Nanobody mutations against a Sphingomonas RelE/ParE family toxin

The starting design is a 116-residue nanobody (VHH) modelled against a type II toxin-antitoxin system RelE/ParE family toxin from an unclassified Sphingomonas.

Target sequence: MRLLWETKARNELRAILDYIGDRNVSAAARMEDAIFGTVEMVLRNPFMYRPGRVRGTREAVAHPNYVIVYKADDDTVTILAVLHARQRYP

Starting design: QVQLQESGGGLVQPGGSLRLSCAASGDVSRIFSVGWYRQSPGKQRELVATIYRLGVTDHVYSVKGRFTISRENAKNAWYLQMNSLKPEDTGVYYCHADTRDLLESWGQGTQVTVSS

Modelled complex:
């Protein structure tokens, strides 16, 4: 499985980690580990996670406060968004 | 920053084998994935294989069963074992790393030439 990040998702990840890191560097490091650990579990089993709110997408809960929205095809996982769990989307 | 150095390229006959090595230095604890790319003359650089931090691997269809990506954690090194080489495998092979900062690093490349 190849991993791609949409520009929006890259920006969201950076913003989340910057926000947390400005307040607590150790908490930002732990959140980073949780998000990337979840991404790697998605790569192992991309169709195991629940459907997202947009057709053709899936959601993986990285942390009680943060959800990864992605899509997967035969050879690629694309990270579409990294959102706070109460954040409305699409 | 992460720095990458490839080695192991060379000239080989069809059906032969090579092992490419990629050594990483610098901020290596941040590496999330390492991949091998190749660039044939007149073509765009293309992905060959990837290995992720927890050991997930992937290989493009054209090299499945012939190439194997692996790593040696003790040396911060990654390998591409290339078997049953064909003339179409000729190209410059690049080591590539993605980090958890979503930054990428590239090596300088190593030439692989498959010809009689």
């Amino acid at each position: 499985m190849r991993l791609l990040w949409e520009t929006k998702a890259r920006n969201e990840l950076r913003a989340i980690l910057d926000y947390i890191g400005d307040r607590n560097v150790s908490a930002a490091a732990r959140m980073e580990d949780a998000i990337f650990g979840t991404v790697e579990m998605v790569l192992r089993n991309p169709f195991m996670y629940r459907p997202g709110r947009v057709r053709g997408t899936r959601e993986a809960v990285a942390h009680p406060n943060y959800v990864i929205v992605y899509k997967a095809d035969d050879d690629t996982v694309t990270i579409l968004a990294v959102l706070h769990a109460r954040q409305r989307y699409p | 920053q992460v720095q990458l150095q490839e080695s192991g390229g060379g000239l080989v006959q069809p059906g032969g084998s090579l092992r490419l090595s990629c050594a990483a230095s610098g901020d290596v604890s941040r590496i999330f994935s390492v991949g091998w790319y190749r660039q044939s003359p007149g073509k765009q650089r293309e992905l060959v294989a990837t290995i992720y931090r927890l050991g997930v691997t992937d290989h493009v269809y054209s090299v499945k069963g012939r190439f194997t990506i692996s790593r040696e954690n003790a040396k911060n090194a990654w390998y591409l074992q290339m078997n049953s080489l064909k003339p179409e495998d000729t190209g410059v092979y690049y080591c590539h790393a993605d980090t958890r900062d979503l930054l990428e690093s590239w090596g300088q490349g190593t030439q692989v030439t498959v010809s009689s």

All structures and binding effects here are computed predictions, not laboratory measurements. Numbering runs sequentially along each chain rather than by an antibody scheme.

The binder sits across helical surface and the N-terminal strand of the target. In CDR1, Phe32 rests on target Leu3, Phe36 and Val39, and Arg30 forms a salt bridge with target Glu32. In CDR2, Tyr52, Leu54, Gly55 and Val56 gather around target Glu40, Leu43 and Arg44, while Tyr52 and Asp58 hydrogen-bond to the target's N-terminal backbone. Framework Leu47 touches target Arg2. In CDR3, Arg100 pairs with target Glu32 and Asp33, and Leu102 lies against target Trp5, Arg10, Leu13 and Phe36. Each variant is built on the best design so far, the incumbent.

1. Given Phe32→Tyr in CDR1, predicted binding drops. The original ring contacts nonpolar target Leu3, Phe36 and Val39, whereas the variant has no reliable pose. The added hydroxyl may be costly to bury among side chains that cannot hydrogen-bond to it. The starting design remains the incumbent.

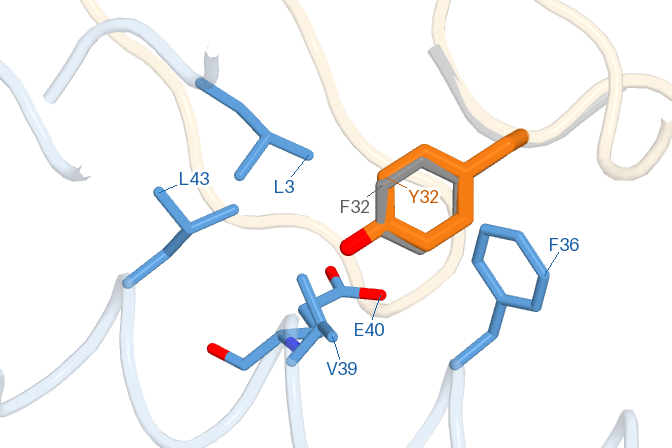
Phe32→Tyr, with the old side chain in gray, the new one in orange, and target Leu3, Phe36, Val39, Glu40 and Leu43 in blue. In every panel, a dashed line is a polar contact in that particular model; the text counts only contacts that most of the models share.

2. The Arg53→Ser mutation in CDR2 boosts predicted affinity. Arginine only grazes target Phe36, Gly37 and Glu40, while serine hydrogen-bonds to that glutamate through both its backbone and its side chain. A short hydroxyl side chain probably lets the loop address the carboxylate at close range. Ser53 is carried forward.

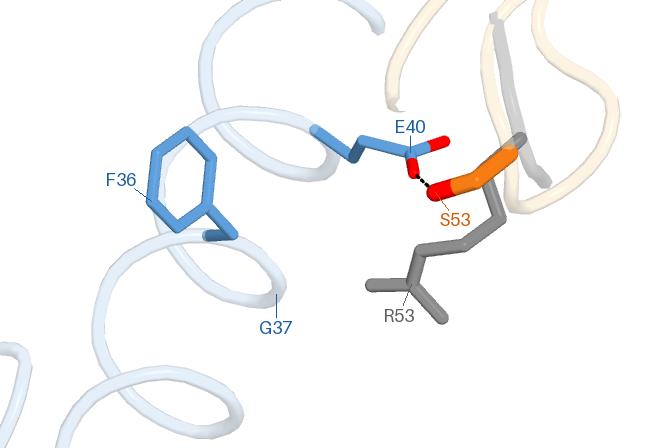
Arg53→Ser beside target Phe36, Gly37 and Glu40.

3. After Tyr52→Ser and Leu54→Gln in CDR2, the binder is predicted to show about the same affinity as the incumbent. Position 52 gives up hydrogen bonds to the backbone of target Met1 and Leu3, and packing on Leu3 and Leu43, but gains a hydrogen bond to target Glu40. Binder Gln54 still touches that glutamate, although the backbone bonds to it from positions 53 and 54 disappear. The new bond may offset some of these losses. Neither mutation is kept.

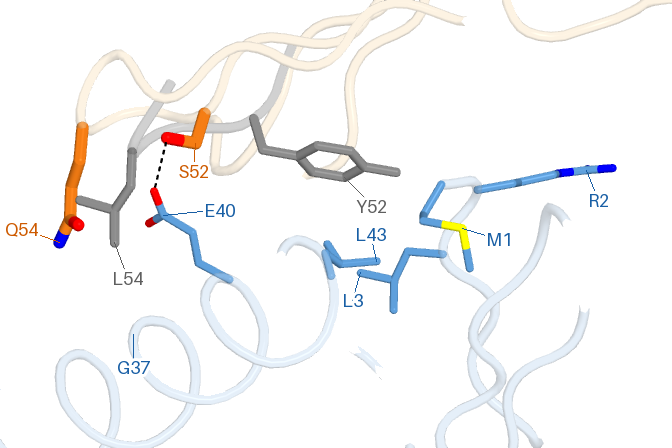
Tyr52→Ser and Leu54→Gln with target Met1, Leu3, Glu40 and Leu43.

4. The variant with Leu54→Gln alone is expected to lose much of its affinity. Leucine lies against target Glu40 and bonds to it through the backbone; with glutamine, the binder cannot be placed with confidence. The same mutation is tolerated alongside binder Ser52, so its effect appears to depend on the rest of the loop, for reasons the contacts leave open. Leu54 stays.

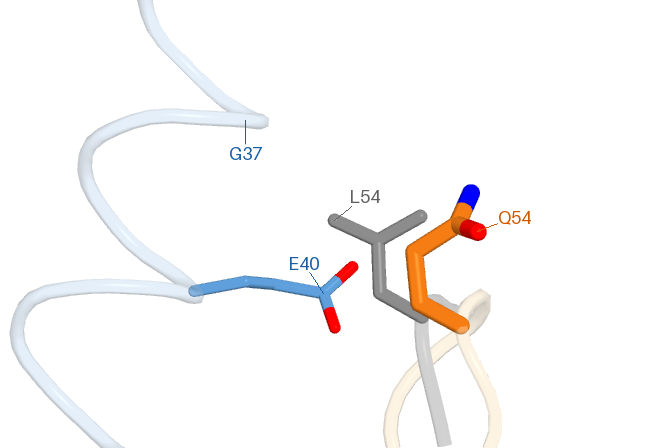
Leu54→Gln, laid onto the earlier pose, near target Gly37 and Glu40.

5. The form carrying Phe32→Asp in CDR1 and Arg100→Leu in CDR3 grips the target less tightly in the model. It also sits differently: Asp32 hydrogen-bonds to target Tyr19, Asn65, Tyr66 and His84, and Leu100 meets target Ile20 and His63. Losing both the ring on target Leu3, Phe36 and Val39 and the salt bridges to target Glu32 and Asp33 plausibly releases the original site, though the two effects cannot be separated. The incumbent stands.

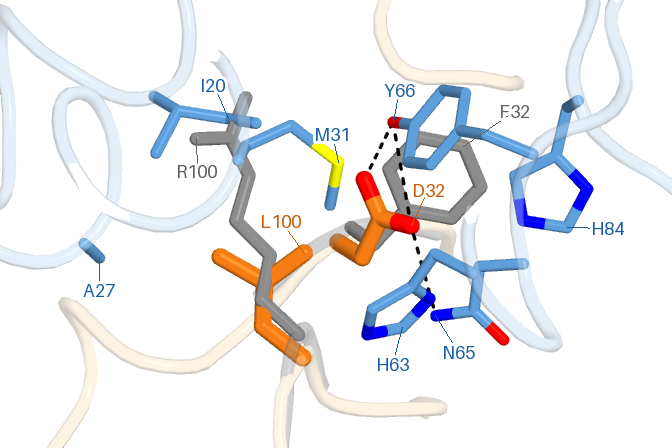
Phe32→Asp and Arg100→Leu, with the old binder laid onto the new pose, near target Ile20, His63, Asn65, Tyr66 and His84.

6. Note: the CDR2 combination of Ser53→Arg, Val56→Thr and Asp58→Tyr is expected to weaken the complex greatly. In the incumbent, these positions respectively hydrogen-bond to target Glu40, touch target Arg44 and bond to the backbone of target Met1. The variant yields no dependable pose. Undoing the gain of variant 2 likely contributes, but the share of the other two mutations is unknown. None is kept.

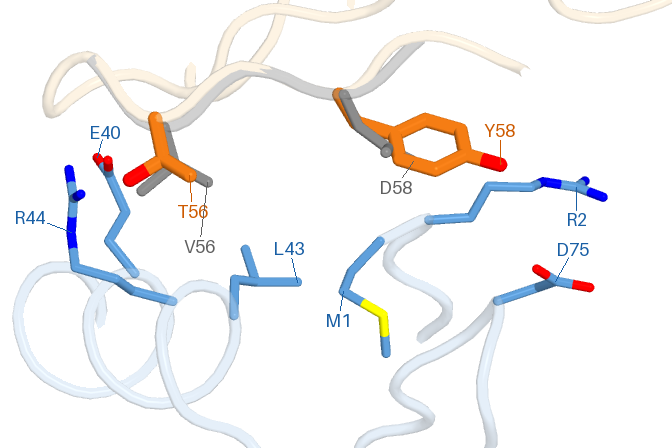
Asp58→Tyr and Val56→Thr, laid onto the earlier pose, with target Met1, Arg2, Glu40, Leu43 and Arg44.

7. Given Gly55→Glu and Val56→Ile in CDR2 and Leu102→Phe in CDR3, computed binding stays roughly level. Position 55 goes from marginal contact to no steady contact, while Ile56 reaches target Glu40 as well as Arg44. Phe102 covers the same four target residues as leucine but lacks its backbone bond to target Arg10, and binder Phe32 loses touch with target Val39. The added bulk seems to bring no net benefit, and the incumbent is retained.

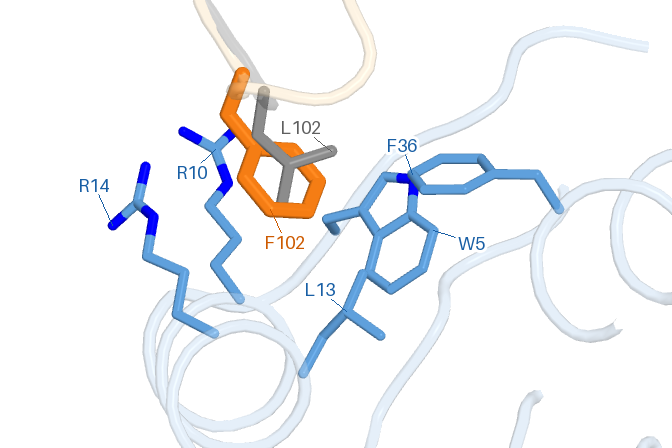
Leu102→Phe against target Trp5, Arg10, Leu13, Arg14 and Phe36.

8. Together, Leu54→Arg, Val56→Ser and Arg100→Thr boost predicted affinity by a large margin. Position 54 leaves target Glu40 for a salt bridge with target Asp33 and a hydrogen bond to its backbone. Ser56 keeps valine's contact with target Arg44 and adds hydrogen bonds to both Glu40 and Arg44. Thr100 still touches target Phe36 but forfeits arginine's salt bridges. Elsewhere, binder Phe32 gains target Leu43, binder Leu47 moves from target Arg2 to Met1, and binder Tyr52 trades its bonds to the target backbone for contact with target Arg44. This comparison credits no single mutation, and all three enter the incumbent.

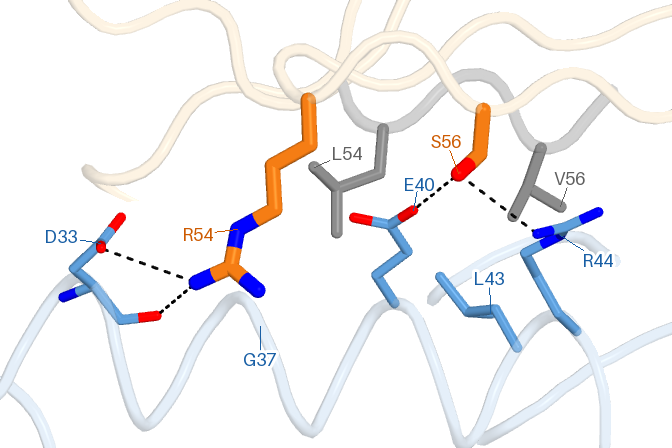
Leu54→Arg and Val56→Ser with target Asp33, Glu40, Leu43 and Arg44.

9. After Ser56→Val, the binder shows a large loss in modelled affinity. The hydrogen bonds to target Glu40 and Arg44 vanish, and valine settles against target Phe36 and Glu40 in a shifted pose. Binder Tyr52, Thr57 and Asp58 also lose contacts with target Arg44. This reversion isolates Ser56 as important in the current background, probably because its hydroxyl can both donate to the glutamate and accept from the arginine. Ser56 stays.

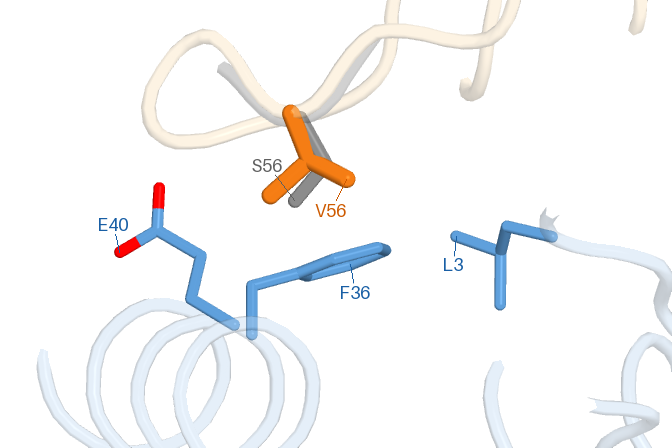
Ser56→Val, with the old binder laid onto the new pose, near target Leu3, Phe36 and Glu40.

10. The variant combining Phe32→Ser, Tyr52→Phe and Thr100→Ser is predicted to lose affinity sharply. In the incumbent, Phe32 spans target Leu3, Phe36, Val39, Glu40 and Leu43, Tyr52 leans on target Glu40, Leu43 and Arg44, and Thr100 meets target Phe36. No trustworthy pose emerges for the variant. Removing the ring at position 32 is a plausible cause, but the other mutations may matter too. All are discarded.

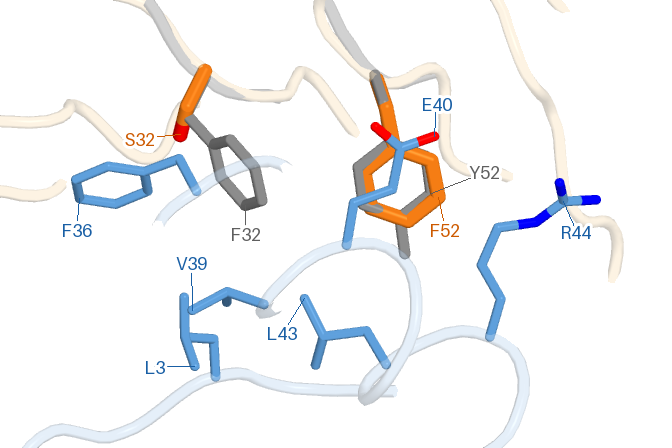
Phe32→Ser and Tyr52→Phe, laid onto the earlier pose, with target Leu3, Phe36, Val39, Glu40, Leu43 and Arg44.

11. The form with Thr100→Arg and Leu102→Pro in CDR3 is predicted to grip the target more tightly. Arg100 keeps contact with target Phe36 and restores the salt bridges to target Glu32 and Asp33, as binder Arg54 lets go of that aspartate. Pro102 no longer reaches target Phe36 but retains Trp5, Arg10 and Leu13, including the backbone bond to Arg10. Binder Asp98 now touches target Leu3. Charge pairing and a stiffer loop could each help, and both mutations are carried forward.

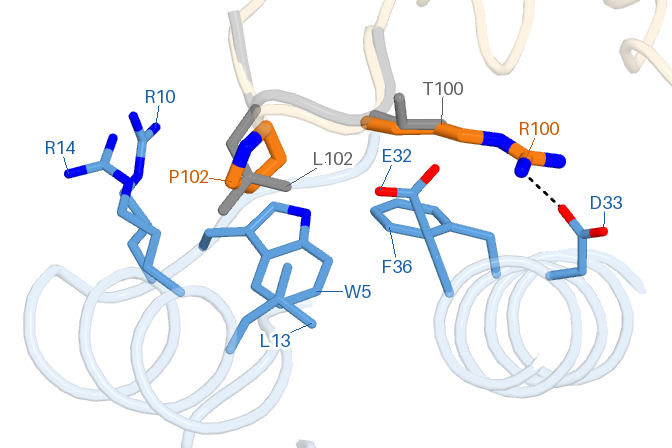
Leu102→Pro and Thr100→Arg with target Trp5, Arg10, Leu13, Glu32, Asp33 and Phe36.

12. Note: Arg54→His in CDR2 is expected to weaken the complex severely. By now the arginine only brushes target Gly37 and Glu40. Histidine lies against target Phe36 instead, and binder Pro102 loses its backbone bond to target Arg10. These changes do not readily explain so large a loss, so sparse contact is a poor guide to whether a position can vary. Arg54 is retained.

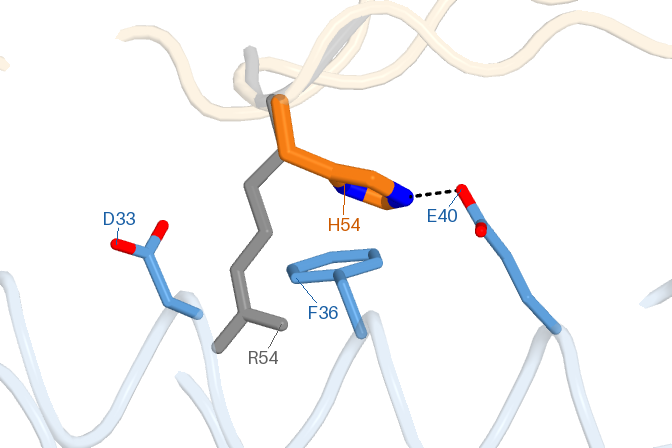
Arg54→His, with the old binder laid onto the new pose, near target Asp33, Phe36 and Glu40.

13. Given Glu104→Asp in CDR3, predicted binding drops steeply. Glutamate forms a salt bridge with target Arg2, whereas aspartate makes no lasting contact. The pose shifts, binder Asp98 leaves target Leu3, and binder Pro102 loses its bond to target Arg10. Since the charge is unchanged, the likely problem is reach, aspartate being one methylene shorter. Glu104 stays.

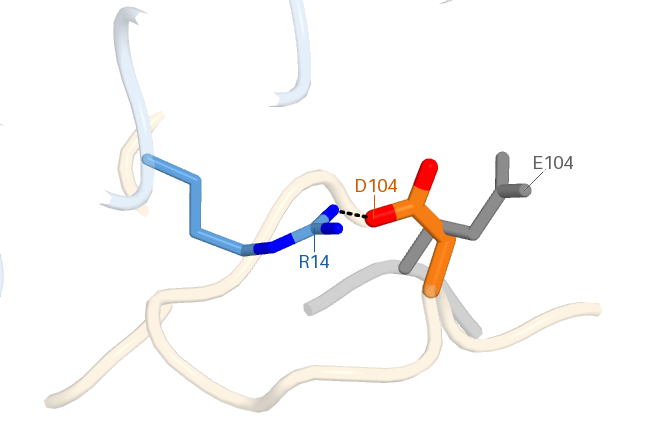
Glu104→Asp, with the old binder laid onto the new pose and target Arg14 drawn.

14. The paired Phe32→His and Arg100→Asn mutations heavily compromise predicted affinity. The first puts a smaller, polar ring where phenylalanine meets the patch around target Phe36, and the second removes the charge that pairs with target Glu32 and Asp33. Either could be damaging, and the pose is too uncertain to show new contacts. The incumbent is unchanged.

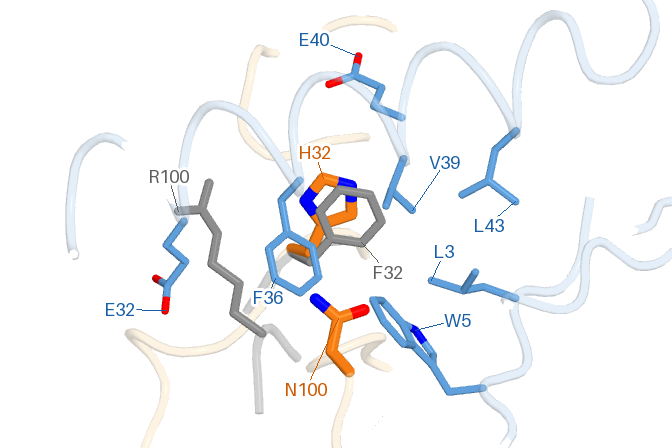
Phe32→His and Arg100→Asn, laid onto the earlier pose, with target Leu3, Glu32, Phe36, Val39 and Leu43.

15. After Phe32→Trp, the binder shows a large loss in computed affinity. Tryptophan keeps target Phe36 and picks up Leu13, but gives up Leu3, Val39, Glu40 and Leu43. Binder Tyr52 loses target Leu43, binder Asp98 loses target Leu3, and the bond from binder Pro102 to target Arg10 breaks. The larger ring apparently cannot sit where phenylalanine does, so aromatic character alone is not enough. Phe32 is kept.

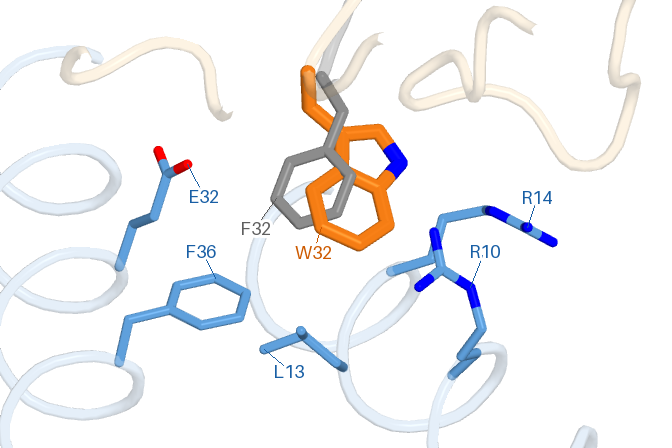
Phe32→Trp, with the old binder laid onto the new pose, near target Arg10, Leu13, Glu32 and Phe36.

16. The variant with Arg54→Asp in CDR2 and Asp98→Ser in CDR3 is expected to lose a great deal of affinity. In the incumbent, Arg54 skims target Gly37 and Glu40, and Asp98 rests on target Leu3; the variant has no well-defined placement. A negative charge near target Asp33 and Glu40 may be repelled, though the effect of Ser98 cannot be separated out. Neither mutation is adopted.

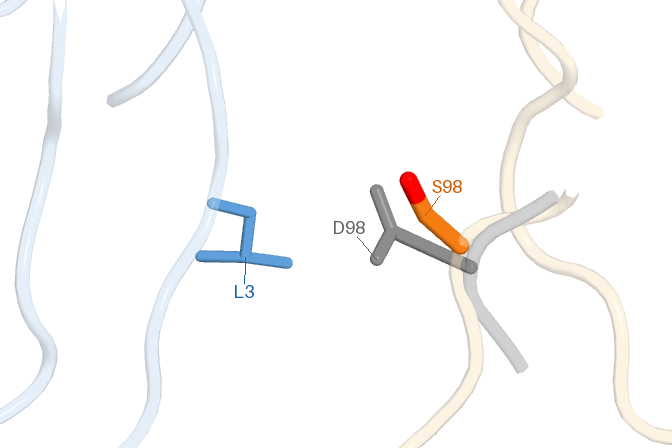
Asp98→Ser, laid onto the earlier pose, beside target Leu3.

The best design overall is variant 11, which differs from the start by Arg53→Ser, Leu54→Arg, Val56→Ser and Leu102→Pro. Its interface is modelled with confidence, and its predicted binding is far better than that of the starting design.

Final design: QVQLQESGGGLVQPGGSLRLSCAASGDVSRIFSVGWYRQSPGKQRELVATIYSRGSTDHVYSVKGRFTISRENAKNAWYLQMNSLKPEDTGVYYCHADTRDPLESWGQGTQVTVSS

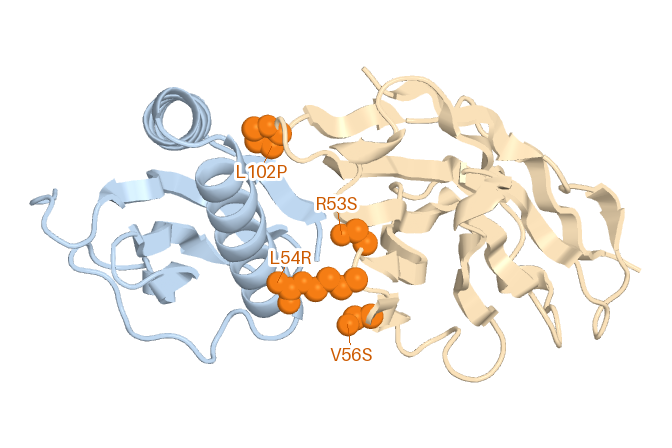
The whole final complex, with the target in pale blue, the binder in pale orange and the side chains that differ from the start as orange spheres.

Against this target, the predictions favor a nonpolar centre flanked by well-placed polar groups. Binder position 32 suits phenylalanine, which covers target Leu3, Phe36, Val39 and Leu43. In CDR2, they favor serine at 56 to link target Glu40 and Arg44, with binder Tyr52, Thr57 and Asp58 also engaging that arginine. Serine at 53 and arginine at 54 are favored too, although neither is a prominent contact in the final model. Charges complement the target at the edges: binder Arg30 pairs with target Glu32, binder Arg100 with target Glu32 and Asp33, and binder Glu104 with target Arg2. Position 102 takes a nonpolar residue against target Trp5, Arg10 and Leu13, and proline together with binder Arg100 fares best.

The predictions disfavor a larger or more polar residue at binder position 32, a return to valine at 56, histidine or a lone glutamine substitution at 54, and a shorter acid at 104. Several of these changes look conservative, and the effect of glutamine at 54 depends on a neighbour, so each preference is best supported in the background where it is tested.